Engineer: The target is the carrier domain of the nonribosomal peptide synthetase SidC from Aspergillus fumigatus.

Target sequence: SATETKIRDLTATFCGLDVVNVSKGTSFISLGIDSVTAIQFARKLRELQFEIVPSDIMRFPCVGALAEHVDERS

Starting antibody Fv: VH: EVQLVQSGAEVKKPGSSVKVSCKASGYTFTNDIMHWVRQAPGQGLEWIGEIFLPSDKTNYNQKFKDRATLTVDKSTSTAYMELSSLRSEDTAVYYCARERLDIRTSTLEVIWGQGTLVTVSS VL: DIQMTQSPSSVSASVGDRVTITCKASQGIDIYLAWYQQKPGKSPKLLIYAGGRLASGVPSRFSDSGSGTDFTLTISSLQPEDFATYFCQQEYDKTLTFGGGTKVEIK

A model of the two together, with the target as the first chain:
Amino acid sequence: SATETKIRDLTATFCGLDVVNVSKGTSFISLGIDSVTAIQFARKLRELQFEIVPSDIMRFPCVGALAEHVDERS
Amino acid sequence: EVQLVQSGAEVKKPGSSVKVSCKASGYTFTNDIMHWVRQAPGQGLEWIGEIFLPSDKTNYNQKFKDRATLTVDKSTSTAYMELSSLRSEDTAVYYCARERLDIRTSTLEVIWGQGTLVTVSS
Amino acid sequence: DIQMTQSPSSVSASVGDRVTITCKASQGIDIYLAWYQQKPGKSPKLLIYAGGRLASGVPSRFSDSGSGTDFTLTISSLQPEDFATYFCQQEYDKTLTFGGGTKVEIK
């Protein structure tokens, strides 16, 4: 989805990875996004106008799950 | 060593504007969040807003949304906070603060400027 | 906005004392609380961030406990350089808010 693509692109940029190494099922934790780094990750998602708090990153722990959560609210 | 050096103290009249600068040294101005925070004399801290680098997108405390403008000049590594329609309750020390995250070590670093006193009086 | 309430507003203590400062959030913020130290005439300095993690160079006598809405900063054995004002700050919401501060003074 468009939401999935935006979140995937941000995830790759945030983690310093090529987007090809970030699938919709890749866990954020495996990429180094933990409860501390989720603070800034959530802020960057809000920069993209997604209303995400840091705890959402841990609750919806991959691109696909987070995108589905975002789309469900729209 | 990373430093944020702010512009000097200002005395302003009610109704005017002030623009405070915050110059970064010791690093490239990328992938950071620059915050602006104020502190009235003898009071606590109040968040004004943030500007994301390099995108220049901003989020503001709703209290300041209509009066505050945050900008960045990347060529000089300088962030700016402009506050318009000044009133006496805007008298405060204004701080810039750089938030940087090292994802490899999961460490958070927040570096503050030295502060800029803005006094608003008739 | 999430209101942050600190208590006490001030505490008088001696070197070597254990000092505790509380911070309450008006709604749940999970682990996303930071503590700052501010000495007179100086800018704030980060002490502790989310999950009770110590910022670089901060001594281990500083610790945080709590989650949800109720948090406590503890200084286990107060040193001369610890006389300062301490602020909590939530990192959870899009609008960042600070507690009113707690001044730790020499007895």
């Amino acid at each position: 989805s468009a939401t999935e693509t935006k979140i995937r692109d941000l995830t790759a940029t945030f983690c310093g990875l090529d987007v090809v190494n970030v699938s919709k099922g890749t866990s954020f934790i495996s990429l180094g996004i933990d409860s501390v780094t989720a603070i800034q990750f959530a802020r960057k998602l809000r920069e993209l106008q997604f209303e995400i708090v840091p705890s959402d990153i841990m609750r919806f722990p991959c691109v696909g799950a987070l995108a589905e959560h975002v789309d469900e609210r729209s | 060593e990373v430093q944020l050096v702010q512009s000097g103290a200002e005395v302003k009249k009610p109704g005017s504007s002030v623009k405070v600068s915050c110059k970064a040294s010791g690093y490239t101005f990328t992938n950071d969040i620059m915050h602006w925070v104020r502190q009235a004399p003898g009071q606590g801290l109040e968040w004004i807003g943030e500007i994301f680098l390099p995108s220049d997108k901003t989020n503001y405390n709703q209290k300041f949304k209509d009066r505050a403008t945050l900008t960045v000049d990347k060529s000089t590594s300088t962030a700016y906070m402009e506050l318009s329609s000044l009133r006496s309750e805007d008298t405060a020390v204004y701080y810039c603060a750089r938030e940087r995250l090292d994802i490899r070590t999961s460490t958070l670093e927040v570096i503050w400027g030295q502060g800029t006193l803005v006094t608003v009086s008739s | 906005d999430i209101q942050m309430t600190q208590s006490p507003s001030s505490v008088s203590a001696s070197v070597g004392d254990r000092v505790t400062i509380t911070c309450k959030a008006s709604q749940g913020i999970d682990i996303y609380l930071a503590w700052y130290q501010q000495k007179p005439g100086k800018s704030p300095k980060l002490l502790i961030y989310a999950g009770g993690r110590l910022a670089s160079g901060v001594p281990s006598r500083f610790s945080d406990s709590g989650s949800g809405t109720d948090f406590t900063l503890t200084i286990s054995s107060l040193q001369p350089e610890d006389f300062a004002t301490y602020f909590c700050q939530q990192e959870y919401d899009k609008t960042l808010t600070f507690g009113g501060g707690t001044k730790v003074e020499i007895k």

Analyst: Every structure and binding outcome here is predicted by computation, not measured.

Engineer: With each chain numbered sequentially, would light A50S tighten or loosen the grip on the target?

Analyst: Loosen it sharply, the prediction says. Light Ala50, in CDR-L2, just grazes target Val36 and Ile39, and with serine there is no reliable bound structure. A hydroxyl may be poorly suited to those nonpolar neighbours. Alanine stays.

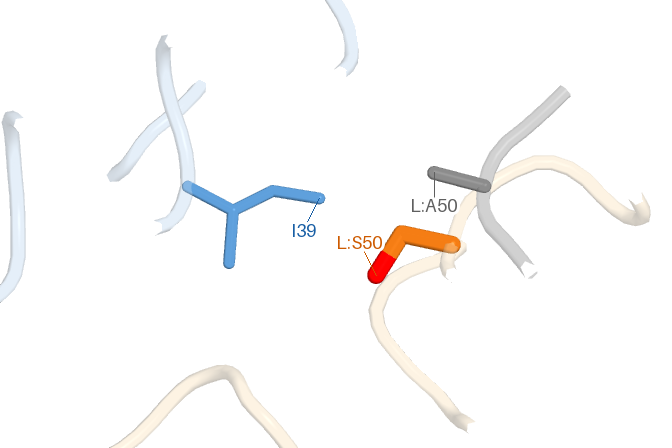
Light A50S beside target Ile39, with the old side chain gray, the new one orange and the target blue. In every panel, a dashed line is a polar contact in that particular model; some don't hold up in repeat predictions, and the text doesn't count them.

Engineer: Does light A50G together with light Y92D reduce affinity for the target?

Analyst: Yes, predicted affinity falls far below that of the start. Light Tyr92, in CDR-L3, rests against target Val53 and hydrogen-bonds to target Ser55. Aspartate removes that ring, while glycine removes the methyl near target Val36 and Ile39. The variant cannot be placed with confidence, and either swap could be responsible.

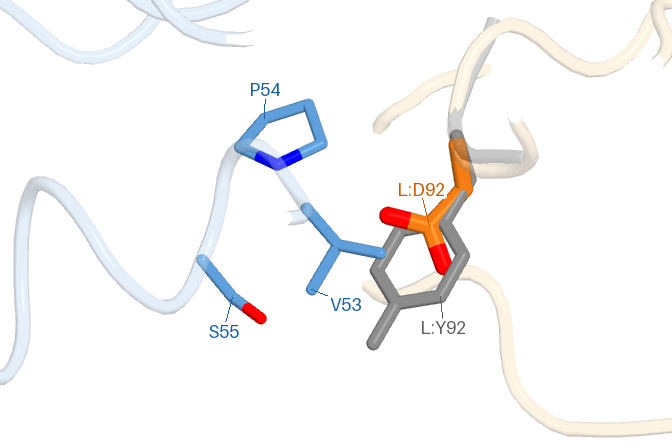
Light Y92D overlaid on the earlier pose, with target Val53, Pro54 and Ser55.

Engineer: Is heavy R100L harmful or helpful to the complex?

Analyst: Very harmful, as modelled. Heavy Arg100, in CDR-H3, only brushes target Gln40, yet the leucine design has no dependable binding arrangement. So light a contact does not explain so large a loss.

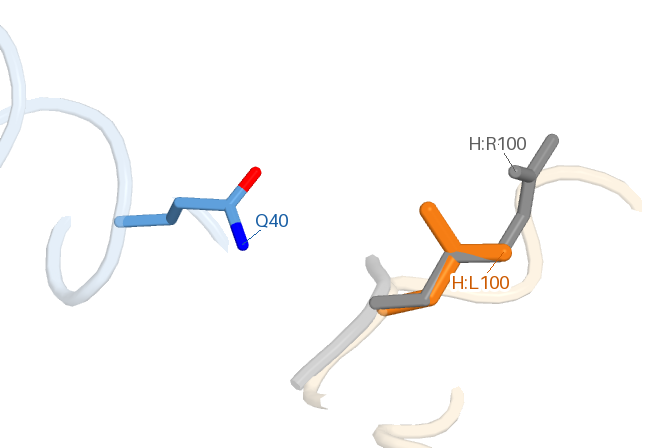
Heavy R100L overlaid on the earlier pose, near target Gln40.

Engineer: How should light R53F rank against the best design so far?

Analyst: Far below it in predicted binding. Light Arg53, in CDR-L2, lies against target Val36. Phenylalanine might seem a natural partner for valine, but no convincing complex emerges. Perhaps a rigid ring cannot fit where the flexible arginine does.

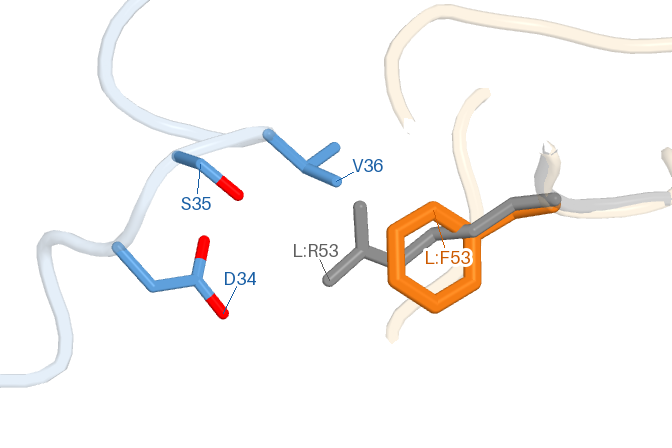
Light R53F overlaid on the earlier pose, with target Asp34, Ser35 and Val36.

Engineer: Would you tag heavy L53P as better, worse or a tie?

Analyst: A predicted tie. Neither leucine nor proline at this CDR-H2 position keeps in contact with the target, which may be why such a different residue is tolerated. The start remains the best design so far.

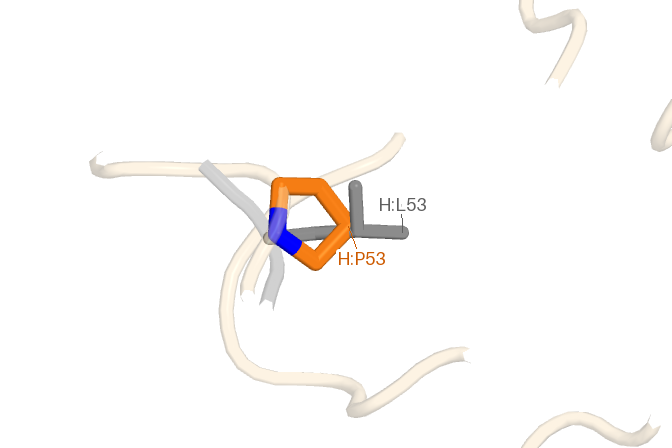
Heavy L53P, with no target residue close enough to be drawn.

Engineer: Any binding benefit from light Y49V?

Analyst: None, it is a predicted liability. Light Tyr49 is a framework residue that leans on target Val36, and with valine the binding geometry becomes uncertain. The shorter side chain is hydrophobic, but it probably lacks the reach of the ring.

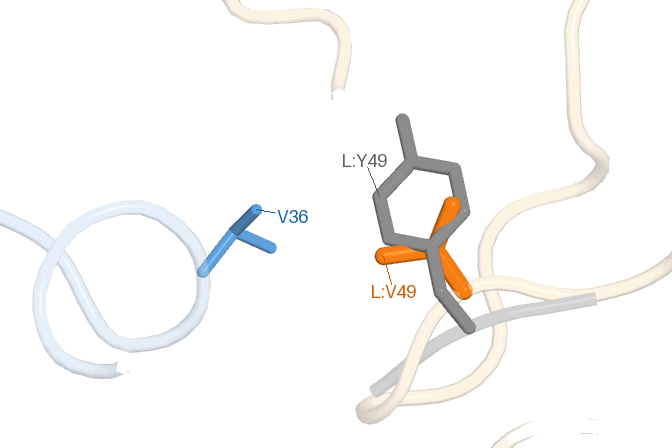
Light Y49V overlaid on the earlier pose, next to target Val36.

Engineer: Would heavy I103L with heavy S106N tighten or loosen the grip?

Analyst: They are expected to loosen it. In CDR-H3, heavy Ile103 nestles against target Phe14 and Cys15, and heavy Ser106 hydrogen-bonds to target Asp34. Leucine moves a branch point and asparagine lengthens a polar side chain, so either could spoil a close fit. The new contacts are uncertain, and the two effects cannot be separated.

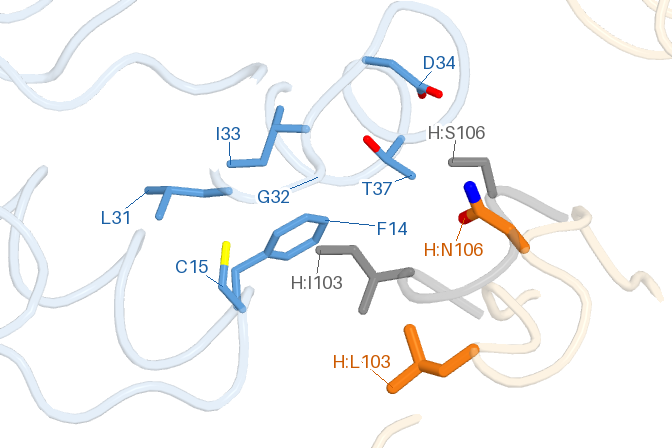
Heavy I103L and S106N overlaid on the earlier pose, with target Phe14, Cys15, Asp34 and nearby residues.

Engineer: Does heavy F52D reduce the binder's affinity?

Analyst: No, it raises the predicted affinity. Heavy Phe52, in CDR-H2, lies across target Arg43, Lys44 and Glu47. Aspartate forms a salt bridge with Lys44, which seems to outweigh sitting against the like-charged Glu47.

Elsewhere, heavy Glu99 gains a salt bridge with target Arg43 and the heavy Asn31 backbone gains a hydrogen bond to target Gln40, while heavy Ser55 loses its bond to target Glu47. This becomes the best design so far, and F52D carries forward.

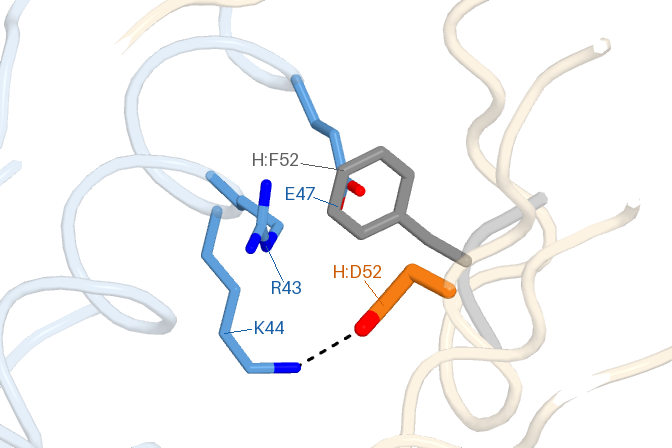
Heavy F52D with target Arg43, Lys44 and Glu47.

Engineer: Is light D30S plus light R53G harmful or helpful?

Analyst: Harmful, by the prediction. Light Asp30, in CDR-L1, skims target Ser55, whereas serine touches and hydrogen-bonds to target Glu51. Glycine gives up the contact between light Arg53 and target Val36. The antibody also sits differently on the target, so the new bond is not simply an addition to the old interface. Neither swap can be blamed alone, and neither is kept.

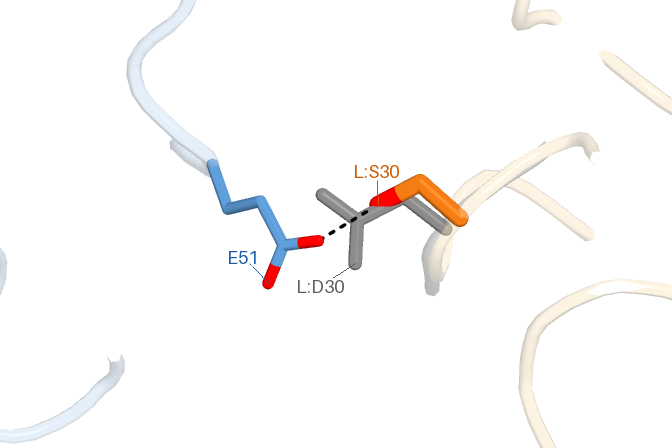
Light D30S near target Glu51, with the old binder overlaid on the new pose.

Engineer: Where does light Y49L rank against the best design so far?

Analyst: Below it in computed binding. Leucine fails to keep the tyrosine's contact with target Val36. The hydrogen bonds from heavy Asn31 to target Gln40 and from light Tyr32 to the target Ser35 backbone also go, as does the packing of heavy Ile33 against target Arg43. With valine and leucine both falling short, the ring's size or shape appears to matter.

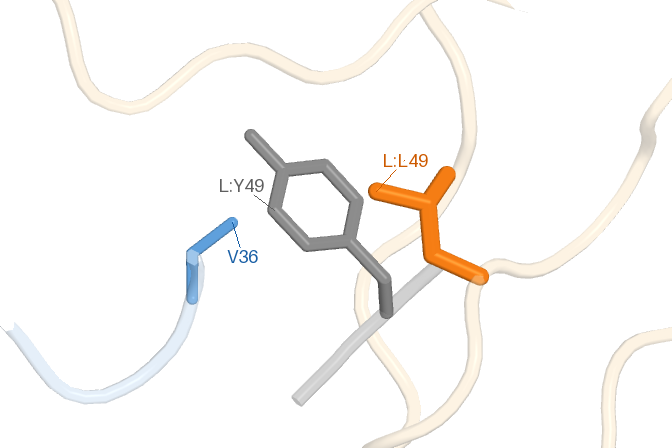
Light Y49L beside target Val36.

Engineer: Better, worse or tie for heavy I33S?

Analyst: Worse, as predicted binding goes. Heavy Ile33, in CDR-H1, presses against target Gln40 and Arg43, while serine hardly reaches Arg43. Those polar target side chains have hydrocarbon stems, and a small residue probably leaves them less well covered.

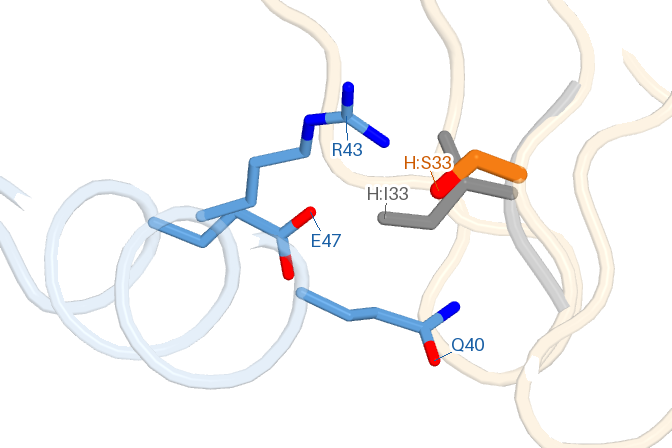
Heavy I33S with target Gln40, Arg43 and Glu47.

Engineer: Is there any binding benefit from heavy E99Y?

Analyst: None, it is modelled as a severe liability. Heavy Glu99, in CDR-H3, makes a backbone hydrogen bond to target Gln40 and a salt bridge with target Arg43. The tyrosine design yields no trustworthy complex. Losing the charge, adding bulk or both could account for that.

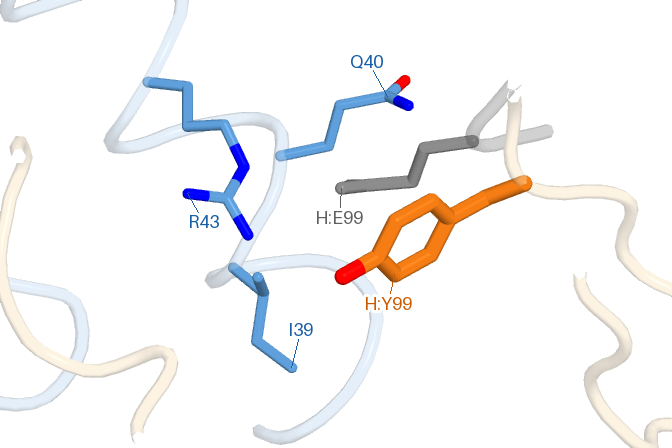
Heavy E99Y overlaid on the earlier pose, with target Ile39, Gln40 and Arg43.

Engineer: Would heavy D52R tighten or loosen the grip?

Analyst: Loosen it greatly, in the model. The swap removes the aspartate that pairs with target Lys44, and no clear binding mode remains. Arginine could in principle pair with target Glu47, but repulsion from target Arg43 and Lys44 plausibly dominates. That fits the order here: negative aspartate, then neutral phenylalanine, then positive arginine.

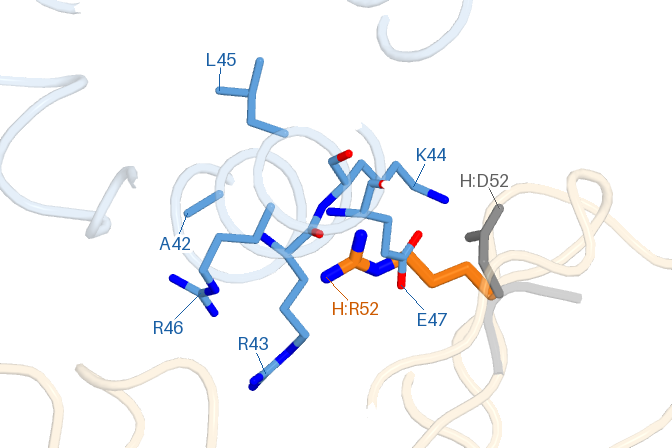
Heavy D52R overlaid on the earlier pose, with target Ala42 through Glu47.

Engineer: Does heavy E99W reduce affinity?

Analyst: Yes, the computed drop is large. Like tyrosine, tryptophan cannot supply the salt bridge to target Arg43, and the antibody's placement is again unresolved. Aromatic rings can stack with arginine, but this spot seems to prefer a smaller, negatively charged partner.

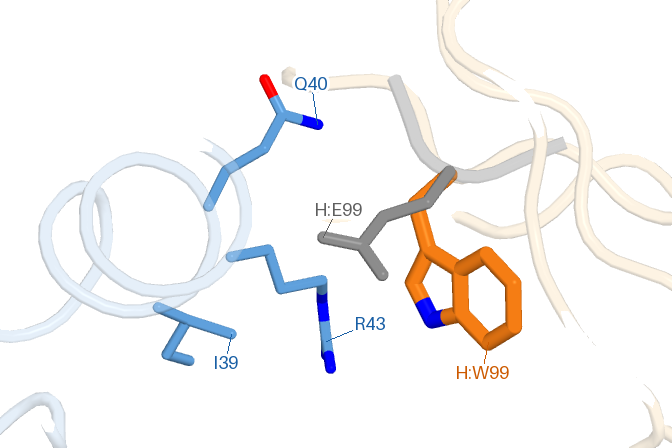
Heavy E99W overlaid on the earlier pose, with target Ile39, Gln40 and Arg43.

Engineer: Is heavy I33F harmful or helpful to the complex?

Analyst: Helpful, by a wide predicted margin. Phenylalanine keeps the isoleucine's contacts with target Gln40 and Arg43 and extends to target Lys44. Heavy Asp52 now also packs against that lysine, and heavy Ser55 regains its hydrogen bond to target Glu47.

The progression from serine through isoleucine to phenylalanine suggests that covering more of this helix face pays off. I33F joins F52D in the best design so far.

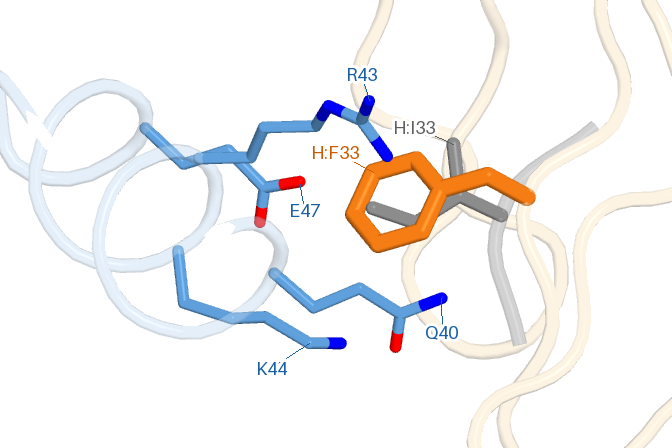
Heavy I33F with target Gln40, Arg43, Lys44 and Glu47.

Engineer: How should heavy H35K rank against that design?

Analyst: Far below it in expected binding. Heavy His35, in CDR-H1, makes glancing contact with target Arg43. Lysine has no lasting target contact, although heavy Ile103 picks up one with target Thr37. These changes do not explain the loss. One possibility is that a positive charge disturbs the nearby salt bridges to Arg43.

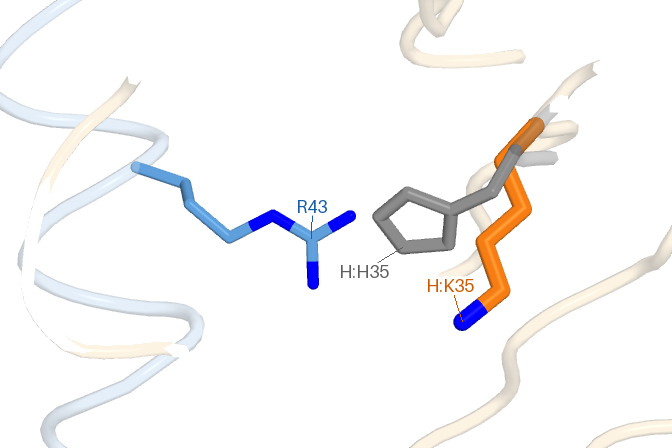
Heavy H35K near target Arg43.

Engineer: Which tag fits light D93I: better, worse or tie?

Analyst: Worse, and the predicted loss is large. Light Asp93, in CDR-L3, only grazes target Arg46, and isoleucine grazes both that residue and target Val53. The contacts offer little explanation, though the aspartate may provide a longer-range attraction to the arginine. Aspartate stays.

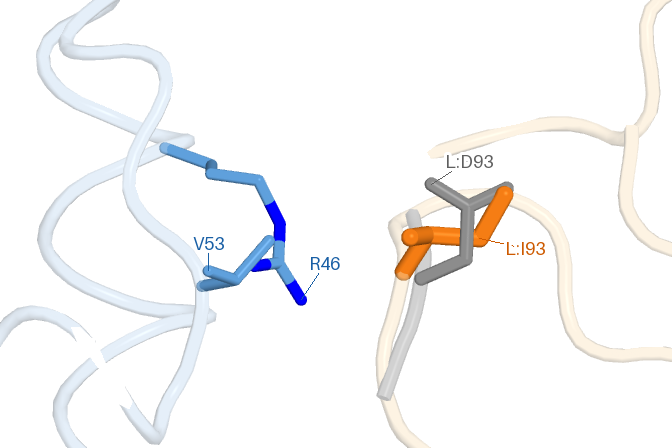
Light D93I with target Arg46 and Val53.

Engineer: Any binding benefit from heavy L101V combined with light E91L?

Analyst: Yes, a predicted benefit. In CDR-H3, heavy Leu101 contacts target Phe14, Thr37 and Gln40, and valine keeps the last two. In CDR-L3, light Leu91 sits against target Ile39, as the glutamate does before the swap. Heavy Ile103 adds contact with target Thr37, and light Tyr32 with target Ser55.

Leucine may suit the nonpolar Ile39 better than a charged side chain does, and valine may let its loop settle differently, but the gain can only be credited to the pair. Both are kept.

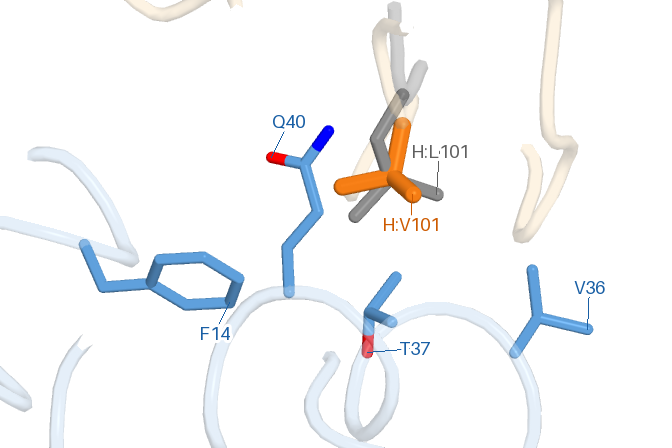
Heavy L101V with target Phe14, Val36, Thr37 and Gln40.

Engineer: Which design is best overall?

Analyst: The one with heavy I33F, F52D and L101V and light E91L. Its predicted binding ranks far above the start's, and its interface is modelled with confidence.

Final sequence: VH: EVQLVQSGAEVKKPGSSVKVSCKASGYTFTNDFMHWVRQAPGQGLEWIGEIDLPSDKTNYNQKFKDRATLTVDKSTSTAYMELSSLRSEDTAVYYCARERVDIRTSTLEVIWGQGTLVTVSS VL: DIQMTQSPSSVSASVGDRVTITCKASQGIDIYLAWYQQKPGKSPKLLIYAGGRLASGVPSRFSDSGSGTDFTLTISSLQPEDFATYFCQQLYDKTLTFGGGTKVEIK

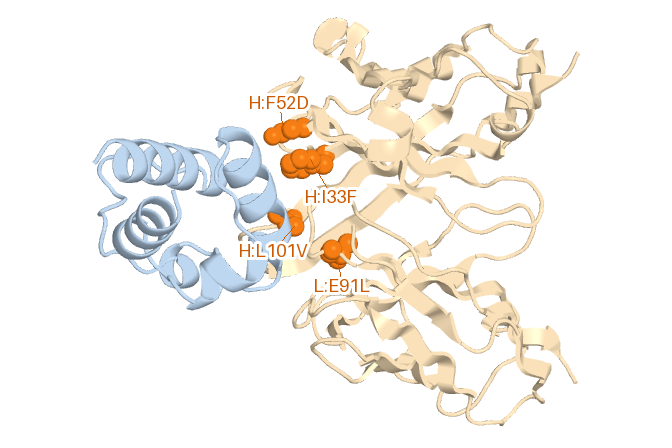
The whole final complex, with the target pale blue, the binder pale orange and side chains that differ from the start as orange spheres.

Engineer: What does this target want from a binder?

Analyst: Along the target helix bearing Gln40, Arg43 and Lys44, the predictions favor a broad ring with acidic neighbours. Heavy Phe33 covers all three, heavy Glu50 and Glu99 pair with Arg43, and heavy Asp52 pairs with Lys44.

On the more hydrophobic surface, they favor nonpolar or aromatic side chains of a fitting shape: light Tyr49 on target Val36, light Tyr32 and Leu91 on target Ile39, heavy Val101 on target Thr37 and heavy Ile103 on target Phe14. Hydrogen bonds link heavy Ser106 to target Asp34 and light Tyr92 to target Ser55. Of this group, only light Tyr49 is varied alone, so the other preferences are less certain.

The predictions argue against positive charge at heavy 35 or 52, a small polar residue at heavy 33, large aromatics at heavy 99, phenylalanine in place of light Arg53, and shorter aliphatic side chains at light 49. They also favor keeping light Ala50, light Asp93 and heavy Arg100, where contact with the target is slight but the swaps tried are very costly.